Biochemist: Which surface does this nanobody cover? The target is a bacterial protein with a calcium/calmodulin-dependent protein kinase II association domain.

Target sequence: MNSTDTAAIEALFDRWNASLQTGDPKAVVKNYAERSILLPTVSNVPRLTAEEKEDYFVHFLTNEPSGVIDMRQITMNGDLAIDSGLYTFTFGKTGQKVKARYSFAYQNIDGEWLIVSHHSSAMPEAE

Starting nanobody: QVQLQESGGGLVQPGGSLRLSCAASGFTSDTFLESWVRQAPGEGREWVSYILSSTGSTYYADSVKGRFTIARDNVKNTLYLLMDSLKSDDTAVYYCARIDFTRKGYGLAATRKVWGQGTQVTVSS

Here is the predicted structure of the unmutated complex.
Amino acid sequence: MNSTDTAAIEALFDRWNASLQTGDPKAVVKNYAERSILLPTVSNVPRLTAEEKEDYFVHFLTNEPSGVIDMRQITMNGDLAIDSGLYTFTFGKTGQKVKARYSFAYQNIDGEWLIVSHHSSAMPEAE
Amino acid sequence: QVQLQESGGGLVQPGGSLRLSCAASGFTSDTFLESWVRQAPGEGREWVSYILSSTGSTYYADSVKGRFTIARDNVKNTLYLLMDSLKSDDTAVYYCARIDFTRKGYGLAATRKVWGQGTQVTVSS
Repeated sequence: MNSTDTAAIEALFDRWNASLQTGDPKAVVKNYAERSILLPTVSNVPRLTAEEKEDYFVHFLTNEPSGVIDMRQITMNGDLAIDSGLYTFTFGKTGQKVKARYSFAYQNIDGEWLIVSHHSSAMPEAE
Repeated sequence: QVQLQESGGGLVQPGGSLRLSCAASGFTSDTFLESWVRQAPGEGREWVSYILSSTGSTYYADSVKGRFTIARDNVKNTLYLLMDSLKSDDTAVYYCARIDFTRKGYGLAATRKVWGQGTQVTVSS
């Protein structure tokens, strides 16, 4: 993979993260493909439809979250890419910081990179 | 010292067109998200469209996709919303909003959020 291809995938987190600043769940969900899955850290319910993902983000966005990536590994093959690592959210409402593990899987659909799978999990060890 | 000034609102018939403008002044960040947000009487705010400066990525709400176009003139520091095929439920106050960012590690951290005063769009039959 050349650096130009990786840069395009890196920009997708910037797009997703910037959409959080709108406070609008529909704007966030537009980053996701129609057929996609969100596996959120604090809900037992996988979010498959746009409405199910919006429901999650209605709650998440009340915290005024903003993320930064702490560690990242990107793998690409054709129209598929996986961006996995660690990110830290700062919640604007409280100033609290929360670190988590993530995987974003993207697919290029009609020239647009969209999230097809997003898994976020808590750090398992106290520190 | 930073300001957003909207203009171009007005009364228009269904099916008509308008162009909204938002002049930005005093901003120094070259990484930002500029948005059009609307609020109809008695309703919450709806993000209609935005553009992210770093990538040129755009967003459109489903309610306006195919009818509205967001564009930016970087020389004039002016954001536009080109509104075609207007419907009565497009009636709202339209706000320009800007979020500035700085690069922090691999991501963007928001540093400033600024709103304009709004411009009224009325689509009446």

Structural biologist: It covers a helical face, from target A11 to K30, and the neighbouring strand around target I69. CDR1, CDR2 and some framework residues meet the helices, while CDR3 spans helix and strand. Numbering is sequential along each chain, not an antibody scheme. Every structure and binding outcome here is computed, with nothing measured.

Biochemist: Take the starting nanobody as the baseline. Does L108->N bind less well?

Structural biologist: Yes, far less well by prediction. In CDR3, L108 rests against target D14, and its backbone hydrogen-bonds to target N17. The variant has no reliable pose; polar asparagine probably cannot replace leucine's packing.

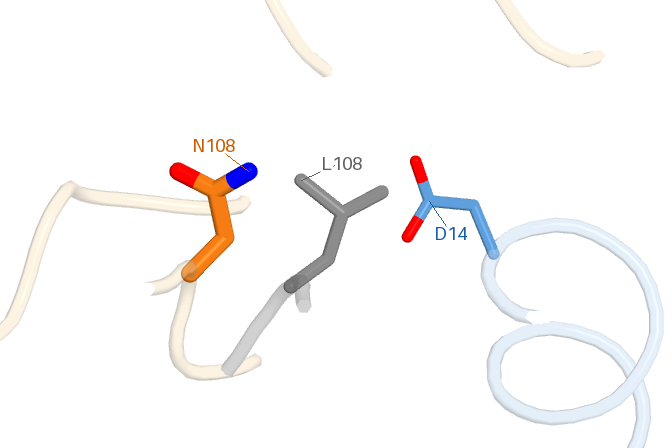
L108->N overlaid on the earlier pose near target D14, with the old side chain gray, the new one orange and target residues blue. These views use one predicted model apiece and draw its polar contacts as dashes; a bond that most other predictions lack is treated as absent in the text.

Biochemist: How does L52->D/I99->W affect the bound state?

Structural biologist: The modelled bound state is greatly destabilised. Binder L52 covers target A18 and binder I99 meets target Q21, but the variant cannot be placed with confidence. Either a charge against alanine or tryptophan's bulk could be responsible.

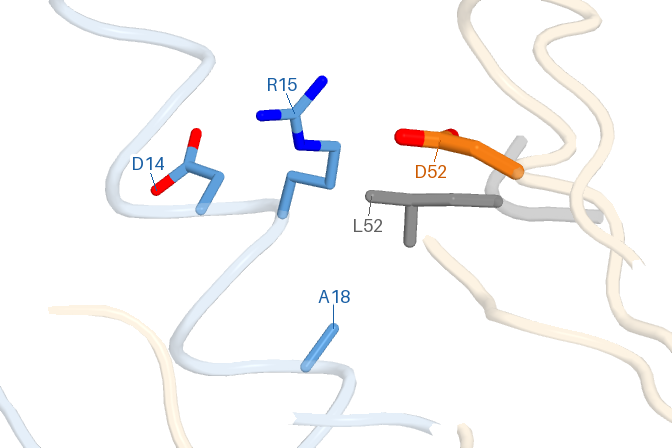
L52->D overlaid on the earlier pose, with target D14, R15 and A18.

Biochemist: Assume R103->Y/Y106->G is introduced. Is binding predicted to drop?

Structural biologist: Yes, it is predicted to drop. The changes remove the charge that pairs with target D14 and the ring lying against target I69. No dependable pose remains, and either loss could matter.

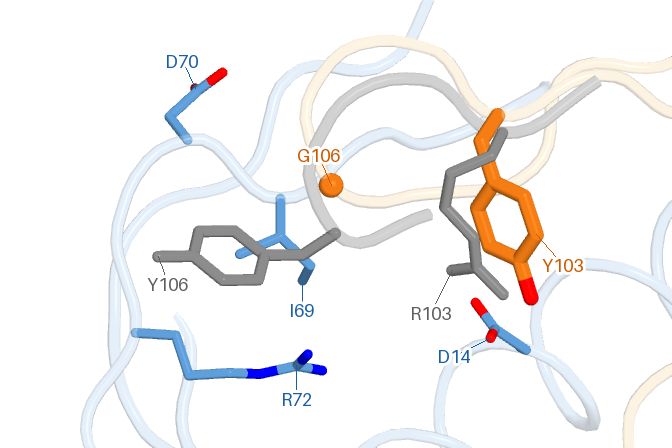
R103->Y/Y106->G with target D14, I69, D70 and R72.

Biochemist: Is I99->S/R103->K better, worse or the same as the baseline?

Structural biologist: Far worse, in the prediction, and its placement is uncertain. Serine offers target Q21 less packing surface, and lysine, though still positive, may not reproduce arginine's salt bridge to target D14.

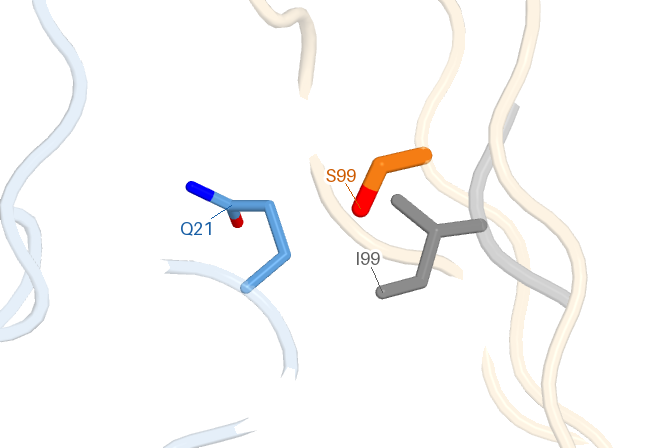
I99->S beside target Q21.

Biochemist: Is it true, as my colleague thinks, that T55->D/A109->L binds more poorly?

Structural biologist: No, it is predicted to bind far more strongly, and becomes the baseline. Binder residue 55 still sits against target A11, and residue 109 still only grazes target S66. Elsewhere, binder Y106 gains a backbone-to-backbone hydrogen bond with target I69. CDR3 may be better seated, but neither change can be credited alone.

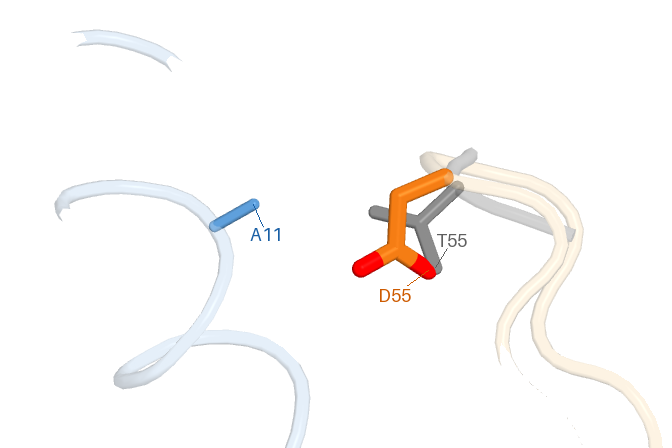
T55->D beside target A11.

Biochemist: Does R103->H bind less well than this new baseline?

Structural biologist: Yes, predicted binding is far weaker, with no trustworthy pose. Histidine is shorter than arginine and mostly neutral, so it probably cannot sustain the salt bridge to target D14.

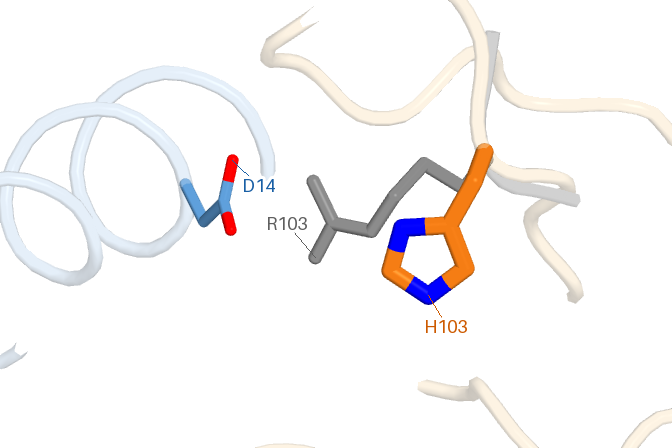
R103->H beside target D14.

Biochemist: How would you characterise the impact of G107->F?

Structural biologist: The computed bound state is severely destabilised. Binder G107 lightly brushes target D14, N17, G67 and V68, between helix and strand. The variant finds no convincing placement, perhaps because a ring cannot fit there.

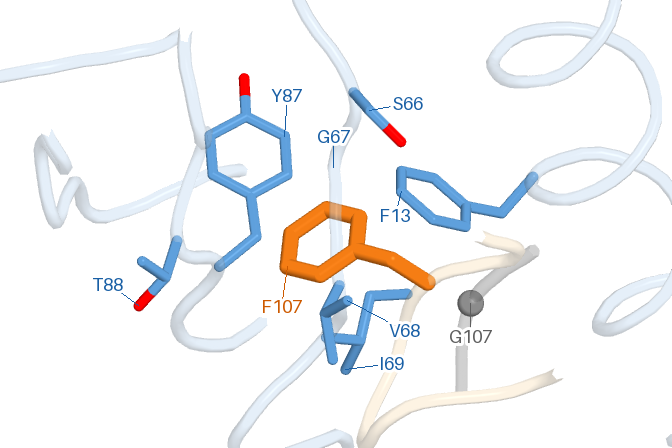
G107->F overlaid on the earlier pose, with target F13, S66 to I69, Y87 and T88.

Biochemist: Suppose the next step is K104->P/T111->V. Does binding drop?

Structural biologist: Yes, it is predicted to drop sharply. Replacing binder K104 removes a like charge near target K97, but the proline only skims target V68, the pose shifts, and binder W47 leaves target D24. Binder residue 111 has no stable target contact in either form. Proline may distort the loop, though the changes are not separated.

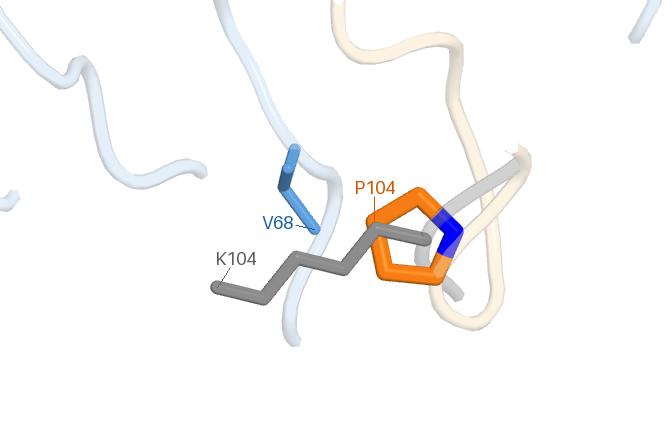
K104->P beside target V68.

Biochemist: Is G107->S/L109->G better, worse or the same?

Structural biologist: Far worse, as modelled, despite added contacts. The serine meets target F13 and I69 and hydrogen-bonds to the latter's backbone, while binder residue 109 stays marginal to target S66. Binder Y106 and L108 gain hydrogen bonds to target R72 and D14 respectively, but Y106 loses its backbone pairing with target I69. That loss, or added flexibility at 109, may outweigh the gains.

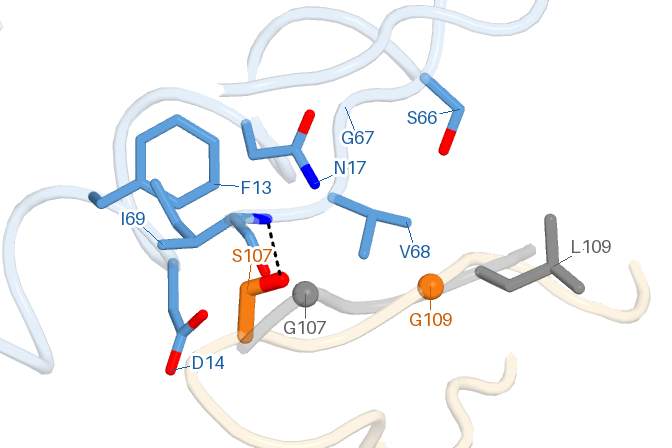
G107->S/L109->G with target F13, D14, N17 and S66 to I69.

Biochemist: My colleague expects D100->E/Y106->N to bind more poorly. Do you agree?

Structural biologist: No, predicted binding is stronger, and both changes join the baseline. Binder N106 keeps the tyrosine's packing and backbone bond with target I69, and neither acid at binder position 100 touches the target consistently. The contacts do not explain this gain.

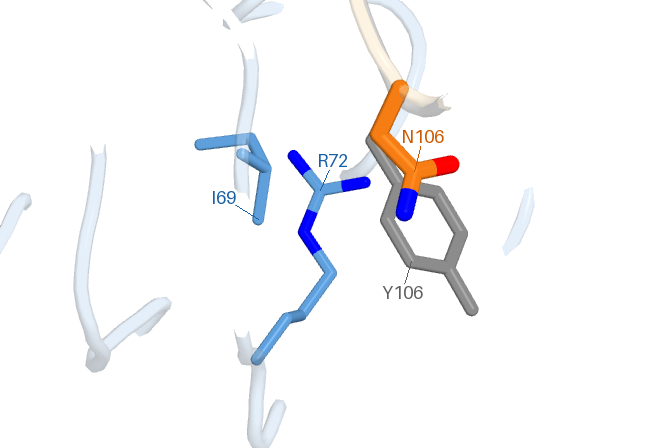
Y106->N with target I69 and R72.

Biochemist: Does A110->P bind less well than that baseline?

Structural biologist: No, it is predicted to bind better, and is carried forward. The proline keeps alanine's contact with target Q21 and also reaches target S66. Its ring may both fill space and stiffen CDR3 in a suitable shape.

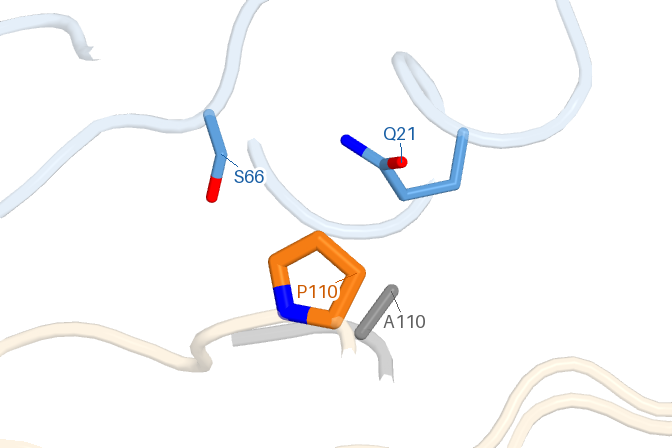
A110->P with target Q21 and S66.

Biochemist: What does G107->V/K113->R do to the bound state?

Structural biologist: It greatly destabilises the modelled complex. The valine presses on target V68, and binder N106 loses both its packing and its backbone bond with target I69. Binder K113 hydrogen-bonds to target Q21, and arginine bonds to that residue's backbone. I suspect valine displaces the loop, but arginine may contribute.

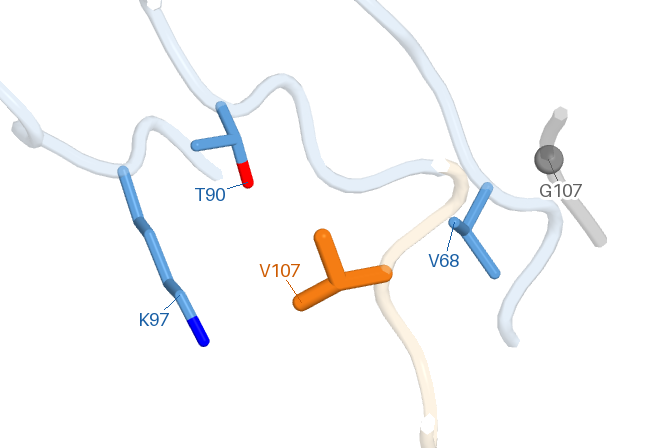
G107->V with target V68, T90 and K97, the old binder overlaid on the new pose.

Biochemist: Assume F101->W/K113->Y is introduced. Is binding expected to fall?

Structural biologist: Yes, a steep fall is expected. Binder F101 lies against target A18 and Q21, and binder K113 bonds to that same glutamine. Larger rings may crowd this patch, though the variant's pose is too uncertain to tell.

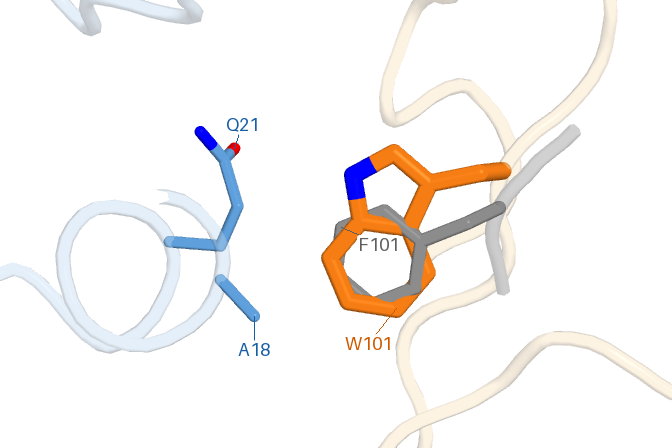
F101->W overlaid on the earlier pose, with target A18 and Q21.

Biochemist: Is N106->Y better, worse or the same?

Structural biologist: About the same by prediction, so N106 stays. Both residues touch target I69 and pair with its backbone, although binder L108 loses a backbone hydrogen bond to target S66. This hints that D100->E matters in the earlier paired step, though the baseline now also carries P110.

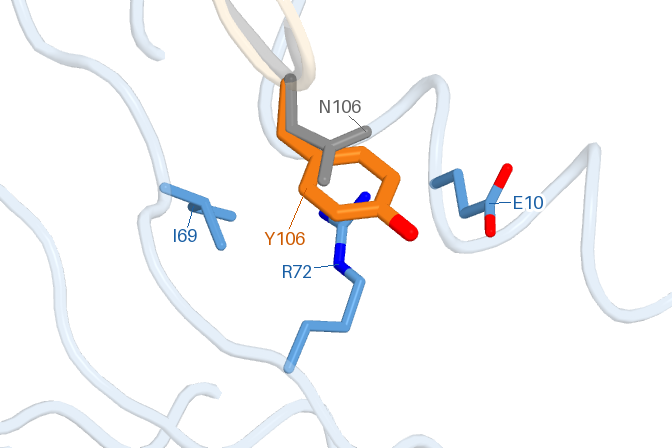
N106->Y with target E10, I69 and R72.

Biochemist: Does Y59->N bind more poorly, as my colleague suspects?

Structural biologist: No, computed binding is comparable, and the baseline stands. In CDR2, tyrosine contacts target A27 and K30, while asparagine keeps only K30. Binder W47 trades target T22 for K26 and A27, and binder L33 picks up T22. These gains may offset binder Y50 and L52 losing target T22 and A18 respectively.

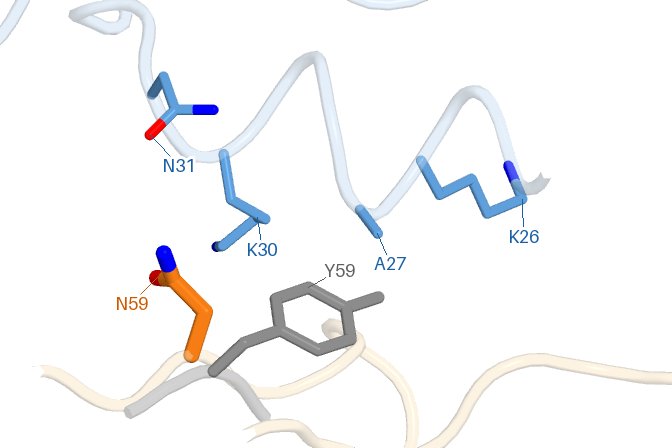
Y59->N with target K26, A27, K30 and N31.

Biochemist: Does N106->L/P110->A bind less well than the baseline?

Structural biologist: Yes, less well in the prediction. Leucine still touches target I69 but lacks the backbone bond, and alanine keeps target Q21 but loses S66. Binder L108 gains a backbone bond to target N17, apparently without compensating. Undoing the proline could be enough, so leucine's share is unclear.

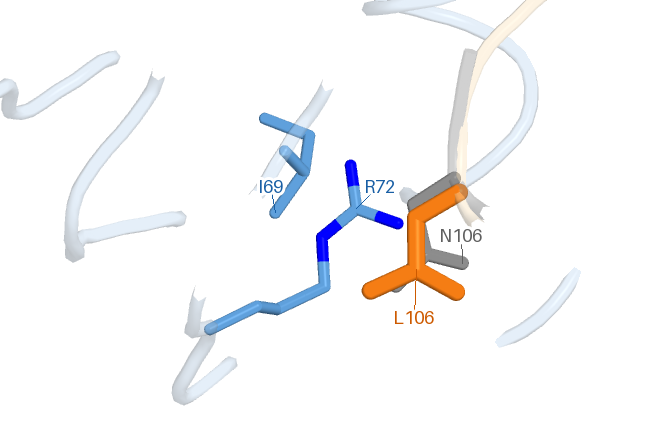
N106->L with target I69 and R72.

Biochemist: How would you characterise the impact of L52->F/Y59->S?

Structural biologist: Predicted stability is essentially unaltered, so neither change is kept. Phenylalanine adds target D14 to leucine's contacts with target R15 and A18, while serine scarcely reaches target K30. Binder W47 and Y50 lose their packing with target T22, and W47 settles against target K26, A27 and K30. This side seems able to repack.

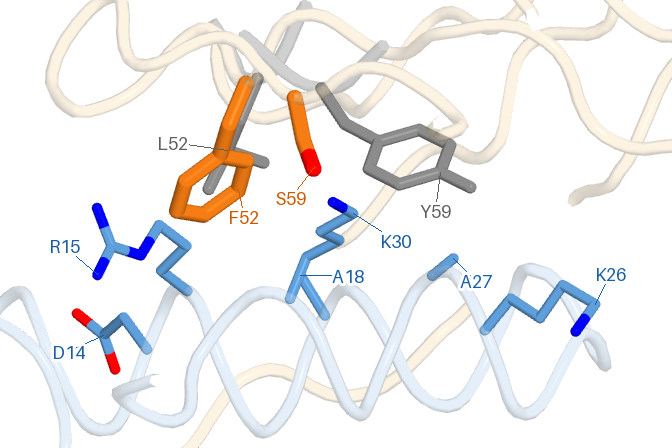
L52->F/Y59->S with target D14, R15, A18, K26, A27 and K30.

Biochemist: Which design ranks best overall?

Structural biologist: The one carrying T55->D/D100->E/Y106->N/A109->L/A110->P. It is predicted to bind far better than the start, with a confidently modelled interface.

Its sequence: QVQLQESGGGLVQPGGSLRLSCAASGFTSDTFLESWVRQAPGEGREWVSYILSSDGSTYYADSVKGRFTIARDNVKNTLYLLMDSLKSDDTAVYYCARIEFTRKGNGLLPTRKVWGQGTQVTVSS

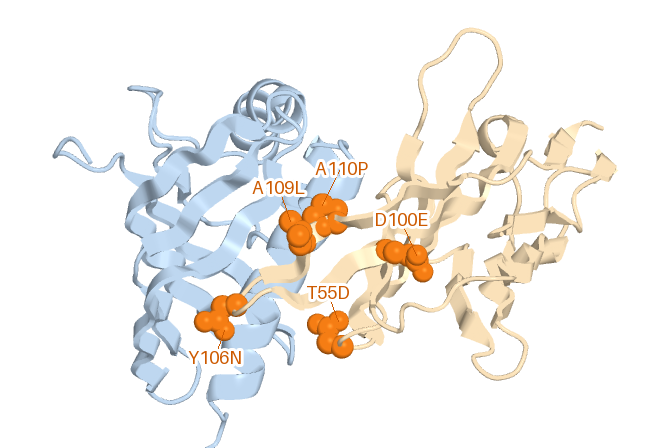
The whole final complex, with the target pale blue, the binder pale orange and side chains that differ from the start as orange spheres.

Biochemist: So what does this target want from a binder?

Structural biologist: On the helical face, the predictions favor binder R103 for a salt bridge to target D14, with nonpolar L108 packed against the same residue. Around target A18 and Q21, they favor keeping hydrophobic I99 and F101 and the hydrogen-bond donor K113 in the binder, though that evidence comes from paired changes.

Along the strand, they favor backbone pairing between binder residue 106, either asparagine or tyrosine, and target I69, with glycine at binder 107 and proline at 110. Binder D55 and L109 are favored as a pair, and E100 more tentatively. Binder positions 52 and 59 allow some variety, with nonpolar residues the safer choice at 52.

The predictions argue against adding a side chain at binder 107, replacing R103 or making 108 polar, and less certainly against aspartate at 52, proline at 104 or larger rings near target Q21. Extra contacts are a poor guide when the backbone pairing with target I69 is lost.